# An antibody against a Spirulina (2Fe-2S)-binding protein

A leucine sits among lysines on a helix of the (2Fe-2S)-binding protein from *Spirulina subsalsa*, and both chains of our starting antibody Fv close around it. The structures and effects described here come from a prediction model, so real binding may differ.

Target sequence: MANITFINEQKEVIAADGANLREKALQNGVDLYTLKGKLMNCGGYGQCGTCIVEIVEGLENLSEPTEFEQRKLKKKPSNYRLACQTIVNGPVSVKTKP

Starting antibody: VH: QVQLQHSGGGLEQPGGSLRISCAASGFTISNSYISWVRQAPGKGLQWVSTILVSTDSIHYADSVRGRFTVSRDTSKNMVYLQMNSLRVEDTALYYCVKFDDRDSFWGQGTLVTVSS VL: DIQMTQSPATLSVSPGETVTLSCRASQSDEYNLAWYRHKAGQAPMILVSGASRRASGAPARFSGSGYGTEFTLTITSLQSEDFAVYYCLQPEGDLLTFGQGTKVEVK

That leucine is L35, and its neighbours include K36, K38, L39 and M40. Target residues have no prefix, while H: and L: mark the antibody's heavy and light chains, each numbered sequentially rather than by an antibody scheme. Every design is compared with the working design, the best so far.

## CDR-H3 and the light-chain loops

What does H:R102Y + L:P91L + L:G93K do? Computed binding stays about level. In CDR-H3, tyrosine keeps the arginine's backbone hydrogen bond to K38 and adds a bond to N41. In CDR-L3, leucine trades M40 for L35 and L39, and lysine reaches T34. Other contacts are lost, including H:T50 against L35, so gains and losses may cancel.

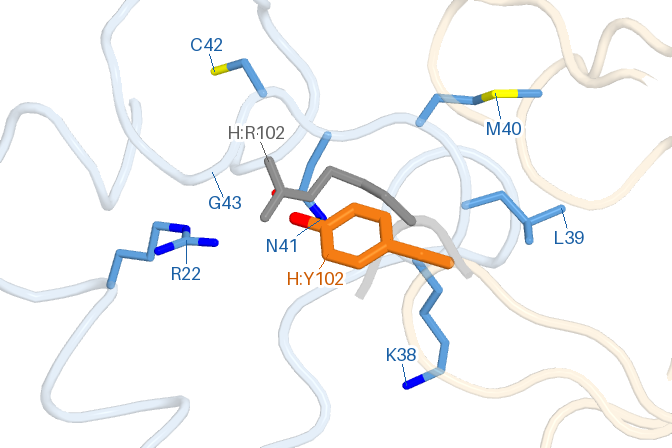
H:R102Y near target K38, L39 and N41, with the old side chain gray, the new one orange and target residues blue. These views use one predicted model apiece and draw its polar contacts as dashes; the text goes by what most predictions agree on, which may be fewer bonds.

How about L:G50N + L:D94G + L:L96M? Computed binding drops sharply, and the model cannot place the antibody reliably. L:G50 only grazed M40, but L:D94 and L:L96 both lay against L35, with L:D94 also bonding to its backbone. Disturbing the leucine's surroundings is a plausible cause.

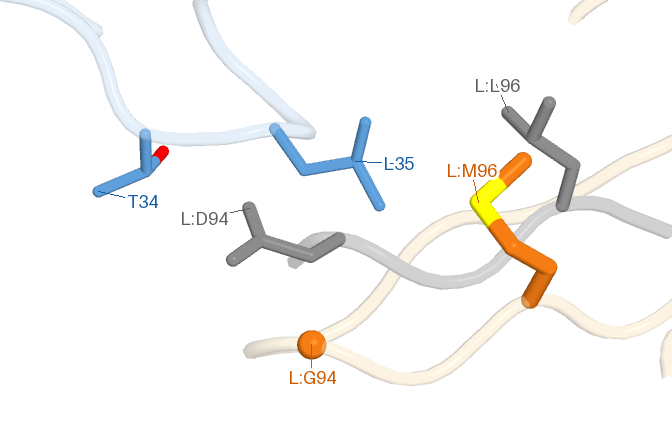
L:D94G and L:L96M beside target T34 and L35.

And L:G93K alone? Predicted binding hardly moves. Lysine keeps the glycine's backbone bond to K36, adds one to L35 and rests against T34. Backbone bonds need no particular side chain, which may explain the tolerance.

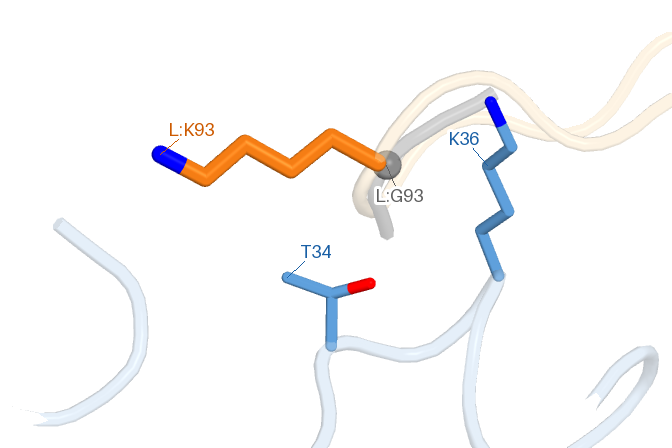
L:G93K with target T34 and K36.

What happens with L:D29T in CDR-L1? Computed binding is essentially unchanged. Threonine gives up the aspartate's salt bridge to K36, but L:E92 forms one instead. K36 seems able to use either acidic partner.

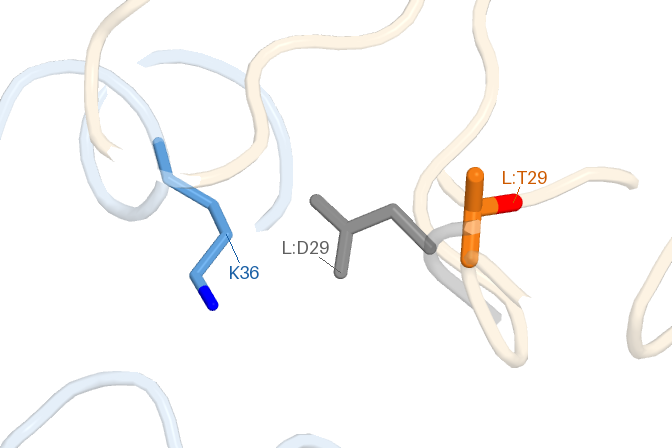
L:D29T next to target K36.

## The heavy-chain loops around L35 and D31

Does H:Y33Q + L:N32S + L:S49D make a difference? Very little, by prediction. In CDR-H1, glutamine preserves the tyrosine's bond to the backbone of target Y33, still lies against L35 and K38, and adds a hydrogen bond to K38. The shorter L:S32 loosens contact with K36 and M40, while framework position L:49 remains marginal. Glutamine's reach and polar tip may let it stand in for tyrosine.

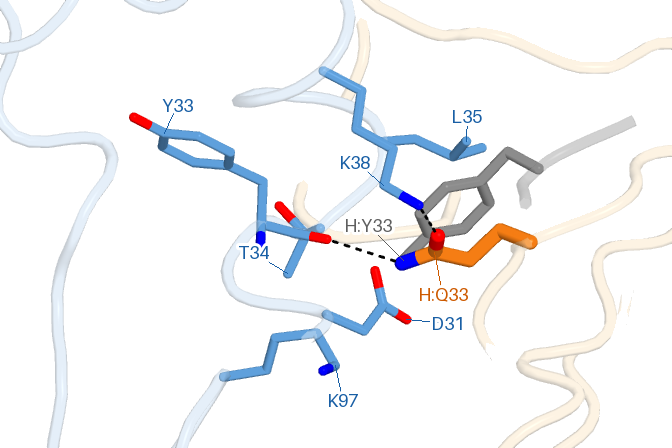
H:Y33Q among target Y33, T34, L35 and K38.

What about H:L52V in CDR-H2? Computed binding holds steady. Leucine only brushed D31 and K97, and valine brushes just D31. Nearby, H:Y33 gains hydrogen bonds to both, without a clear predicted benefit.

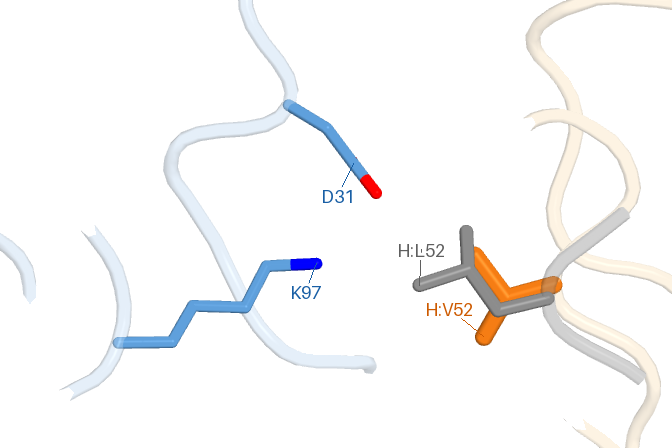
H:L52V near target D31 and K97.

How does H:S35Y + H:L52F + H:F99D fare? It is predicted to weaken binding greatly, with no dependable pose. H:F99 covered L35 and L39, a greasy patch where aspartate would be costly to bury. The new rings at H:35 and H:52, previously marginal positions, could also crowd the interface.

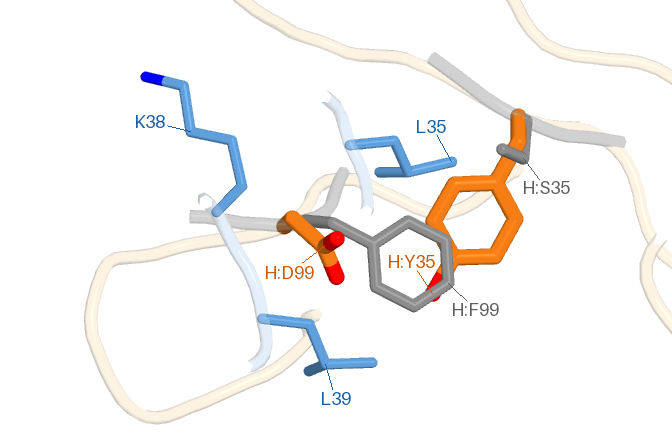
H:F99D and H:S35Y laid onto the earlier pose, with target L35, K38 and L39.

What comes of H:Y33K + L:L33A + L:R53V? Computed binding falls steeply, and the pose becomes uncertain. Lysine would put positive charge beside K38, while valine cannot reproduce the hydrogen bonds from L:R53 to the M40 and N41 backbone. L:L33 scarcely met M40 but may support its own loop. Any of these could contribute.

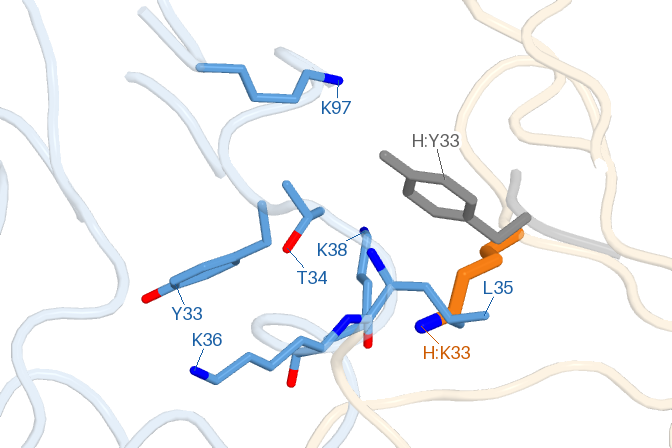
H:Y33K laid onto the earlier pose, near target Y33, L35 and K38.

## Around K36, K38 and N41

What does H:R102Y + H:D103T + L:P91L do? Computed binding goes up, and this becomes the working design. H:Y102 keeps the K38 backbone bond and hydrogen-bonds to N41, while L:L91 lies against L35 and K36. H:D101 takes over the K38 salt bridge from H:D100, and L:S49 bonds to the L39 backbone.

A neutral ring plausibly suits this lysine-rich surface, and leucine offers L35 a nonpolar partner. Yet both replacements appeared earlier with L:G93K for no net gain, and H:103 only skims L39 before and after, so no single replacement earns the credit.

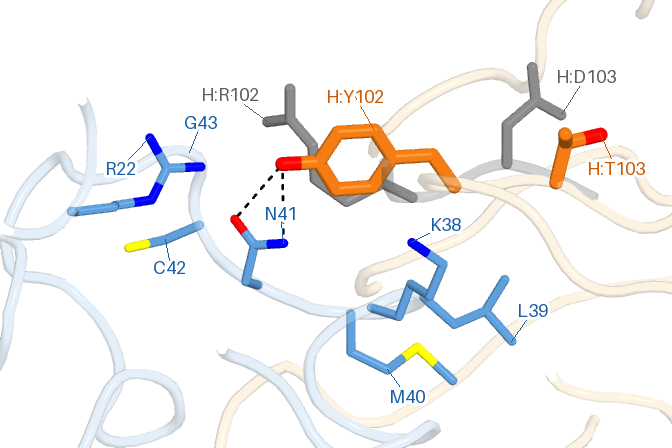
H:R102Y and H:D103T beside target K38, L39 and N41.

From there, what of H:Y33V + H:T103K + L:N32D? Predicted binding plunges, and no convincing complex emerges. Valine lacks the tyrosine's reach and its ability to bond to the target Y33 backbone. H:K103 adds positive charge near a basic site, and L:D32 alters a contact with K36. Their effects cannot be separated.

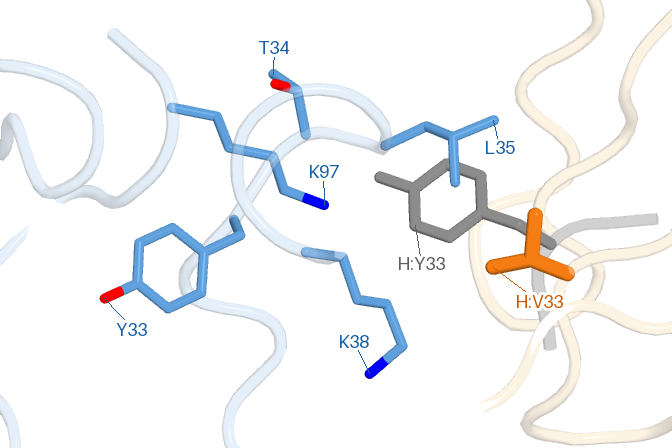
H:Y33V laid onto the earlier pose, with target Y33, T34, L35 and K38.

How does H:S54N + L:L91K + L:G93I turn out? The model predicts much weaker binding and settles on no clear pose. H:S54 was only a fringe contact with D31. Lysine at L:91 would set a charge against L35 and K36, and branched isoleucine might strain the backbone at L:93, although lysine was tolerated there.

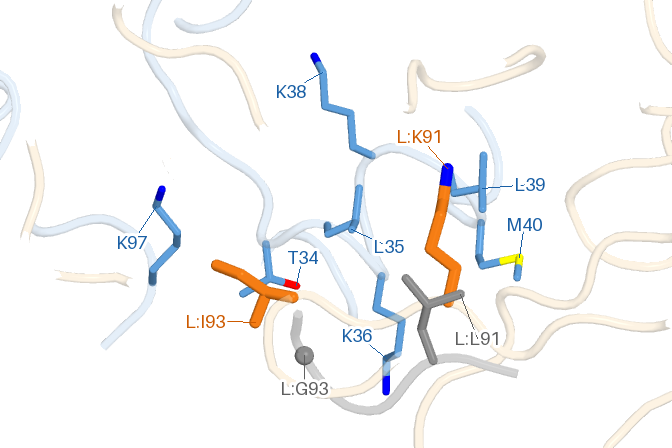
L:G93I and L:L91K laid onto the earlier pose, near target L35 and K36.

Does the extra carbon in H:D101E matter? Yes, computed binding goes down. Aspartate formed a salt bridge with K38, whereas glutamate hardly reaches a contact with it. The charge is the same, so the longer side chain probably misplaces the carboxylate.

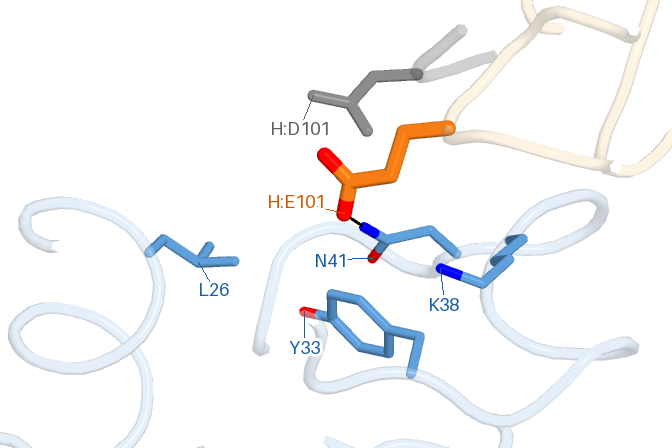
H:D101E with target K38 and N41.

What about H:D100N + H:Y102R + L:L33P? Computed binding falls a long way, leaving no trustworthy pose. CDR-H3 loses an acid near K38 and swaps the tyrosine bonded to N41 for a positive residue. Arginine was compatible with the starting pose, so the combined charge shift, or proline distorting CDR-L1, seems a likelier cause than arginine alone.

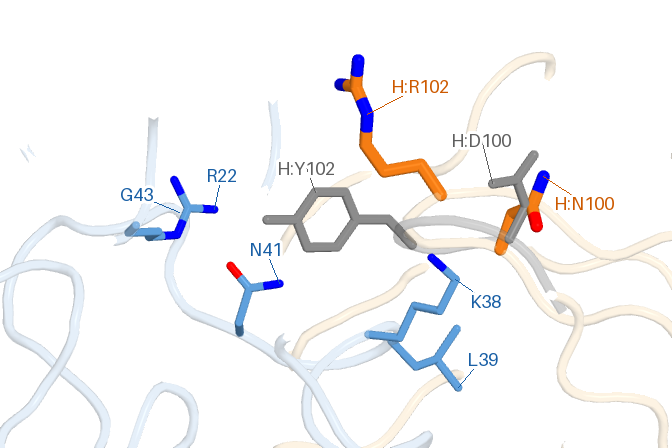
H:Y102R and H:D100N laid onto the earlier pose, near target K38, L39 and N41.

And H:Y33T + H:Y102F + L:S49A? This set is predicted to weaken binding substantially. H:T33 retains only the L35 contact and loses the bond to target Y33. H:F102 packs as tyrosine did but has no hydroxyl for N41, and L:A49 cannot bond to the L39 backbone. The salt bridge from H:D101 to K38 also disappears. Together, the losses suggest that these polar contacts matter.

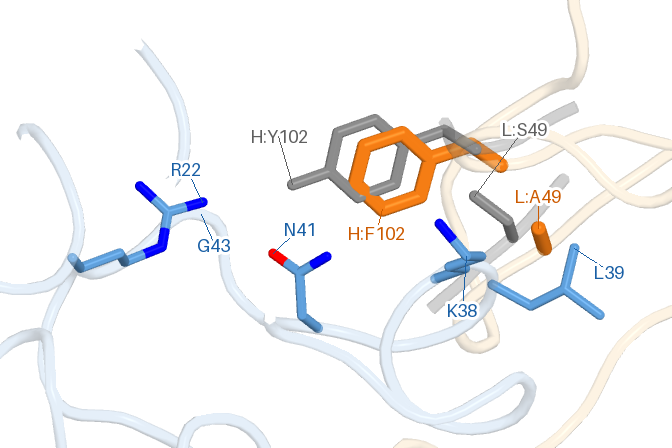
H:Y102F and L:S49A with target K38, L39 and N41.

## The rim and the centre of the site

What does L:L33V do in CDR-L1? Computed binding declines. Both side chains merely graze M40, so direct contact offers no explanation. Elsewhere, H:Y33 loses its bond to the target backbone and H:D101 its K38 salt bridge, suggesting that the leucine helps position the antibody indirectly.

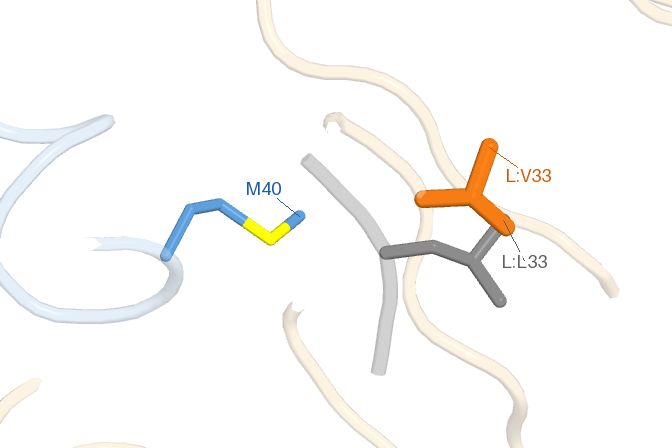
L:L33V near target M40.

How about H:L52S? It is predicted to strengthen binding and is carried into the working design. Leucine only just touched K97, and serine makes no lasting contact. On the other chain, L:E92 gains a salt bridge to K36. A small polar residue may let the antibody settle better at this edge, but valine brought no gain earlier, and the local contacts do not explain the result.

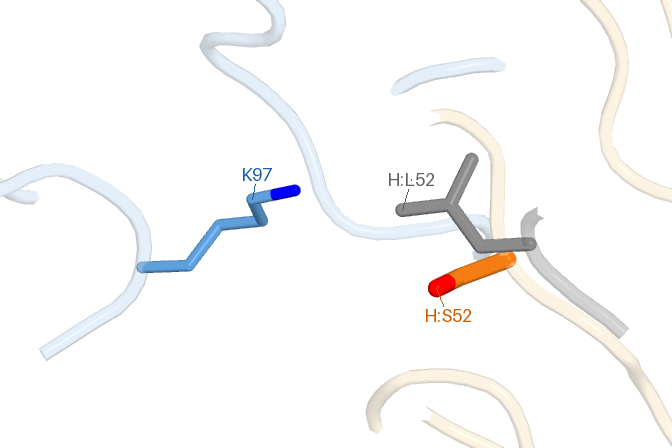
H:L52S near target K97.

What follows from H:Y33W + H:T50L + H:V53N? Computed binding goes down. By now H:Y33 hydrogen-bonds to D31, K97 and the target Y33 backbone; tryptophan loses these and keeps only L35. H:L50 gains packing against L35, but H:N53 loosens the valine's contact with D31. CDR-L3 also loses bonds to L35 and K36, so the added bulk may shift the whole pose.

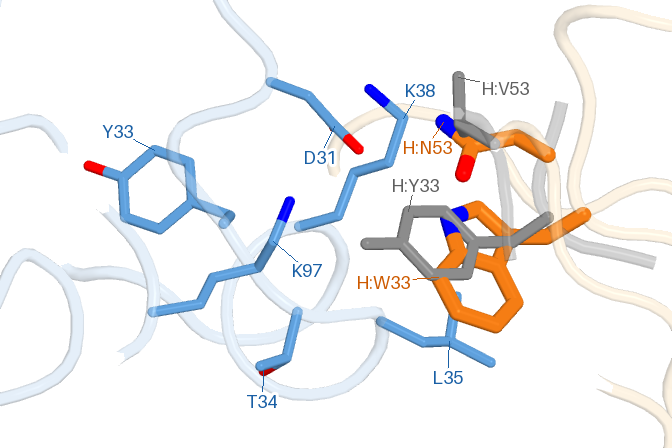
H:Y33W and H:V53N among target D31, Y33, L35 and K97.

What happens with H:F99H + H:Y102R + L:L91P? Computed binding drops heavily. The smaller, more polar histidine keeps L35 but loses L39. Arginine gives up the tyrosine's bond to N41, and proline moves from L35 to M40. The H:D101 salt bridge to K38 goes too. Thinner cover over the leucines and less favourable charge near K38 probably both contribute.

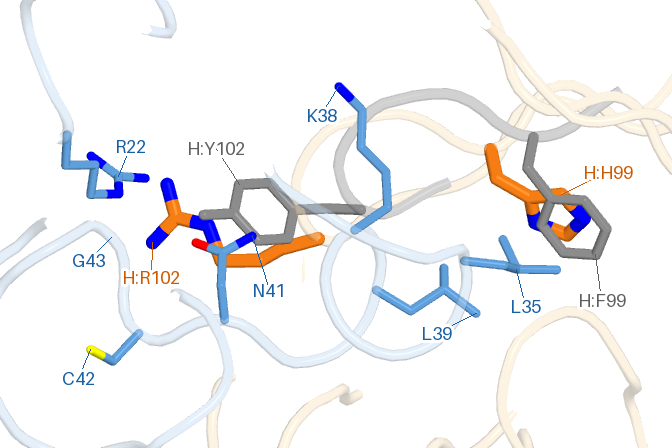
H:Y102R and H:F99H with target L35, K38, L39 and N41.

## What this target wants

The best design overall carries H:L52S + H:R102Y + H:D103T + L:P91L. Its predicted binding is far stronger than the starting antibody's, and the modelled interface is moderately confident.

Final sequence: VH: QVQLQHSGGGLEQPGGSLRISCAASGFTISNSYISWVRQAPGKGLQWVSTISVSTDSIHYADSVRGRFTVSRDTSKNMVYLQMNSLRVEDTALYYCVKFDDYTSFWGQGTLVTVSS VL: DIQMTQSPATLSVSPGETVTLSCRASQSDEYNLAWYRHKAGQAPMILVSGASRRASGAPARFSGSGYGTEFTLTITSLQSEDFAVYYCLQLEGDLLTFGQGTKVEVK

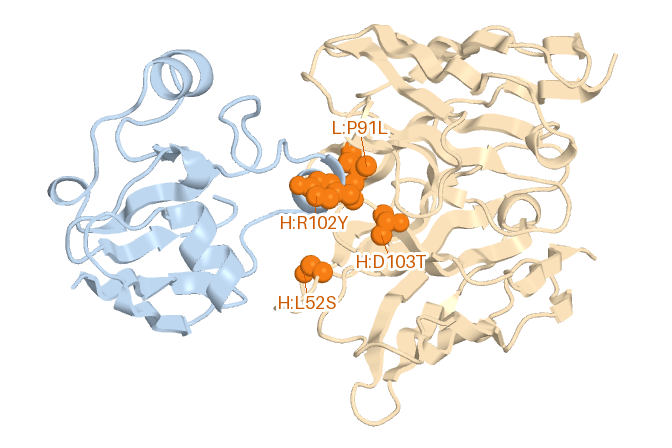
The final complex, with the target pale blue, the antibody pale orange and the side chains that differ from the start as orange spheres.

The predictions favor nonpolar cover for L35 and L39, supplied by H:F99 and L:L91, with acids for the surrounding lysines. K38 is best served by aspartate at H:101, K36 pairs with L:D29 or L:E92, and K72 meets L:E30.

They also favor well-placed hydrogen bonds: H:Y102 to N41, L:S49 to the L39 backbone, L:G93 and L:D94 to the backbone of K36 and L35, and H:Y33 to D31, K97 and the target Y33 backbone. Glutamine appears workable at H:33. Away from the main contacts, serine is preferred at H:52 and leucine at L:33.

The clearest things to avoid are glutamate at H:101 and valine at L:33, each predicted to weaken binding on its own. Designs that put charge against the central leucines, strip away the hydroxyls or add bulk around H:33 also fare poorly in the model, though that evidence comes from combined replacements.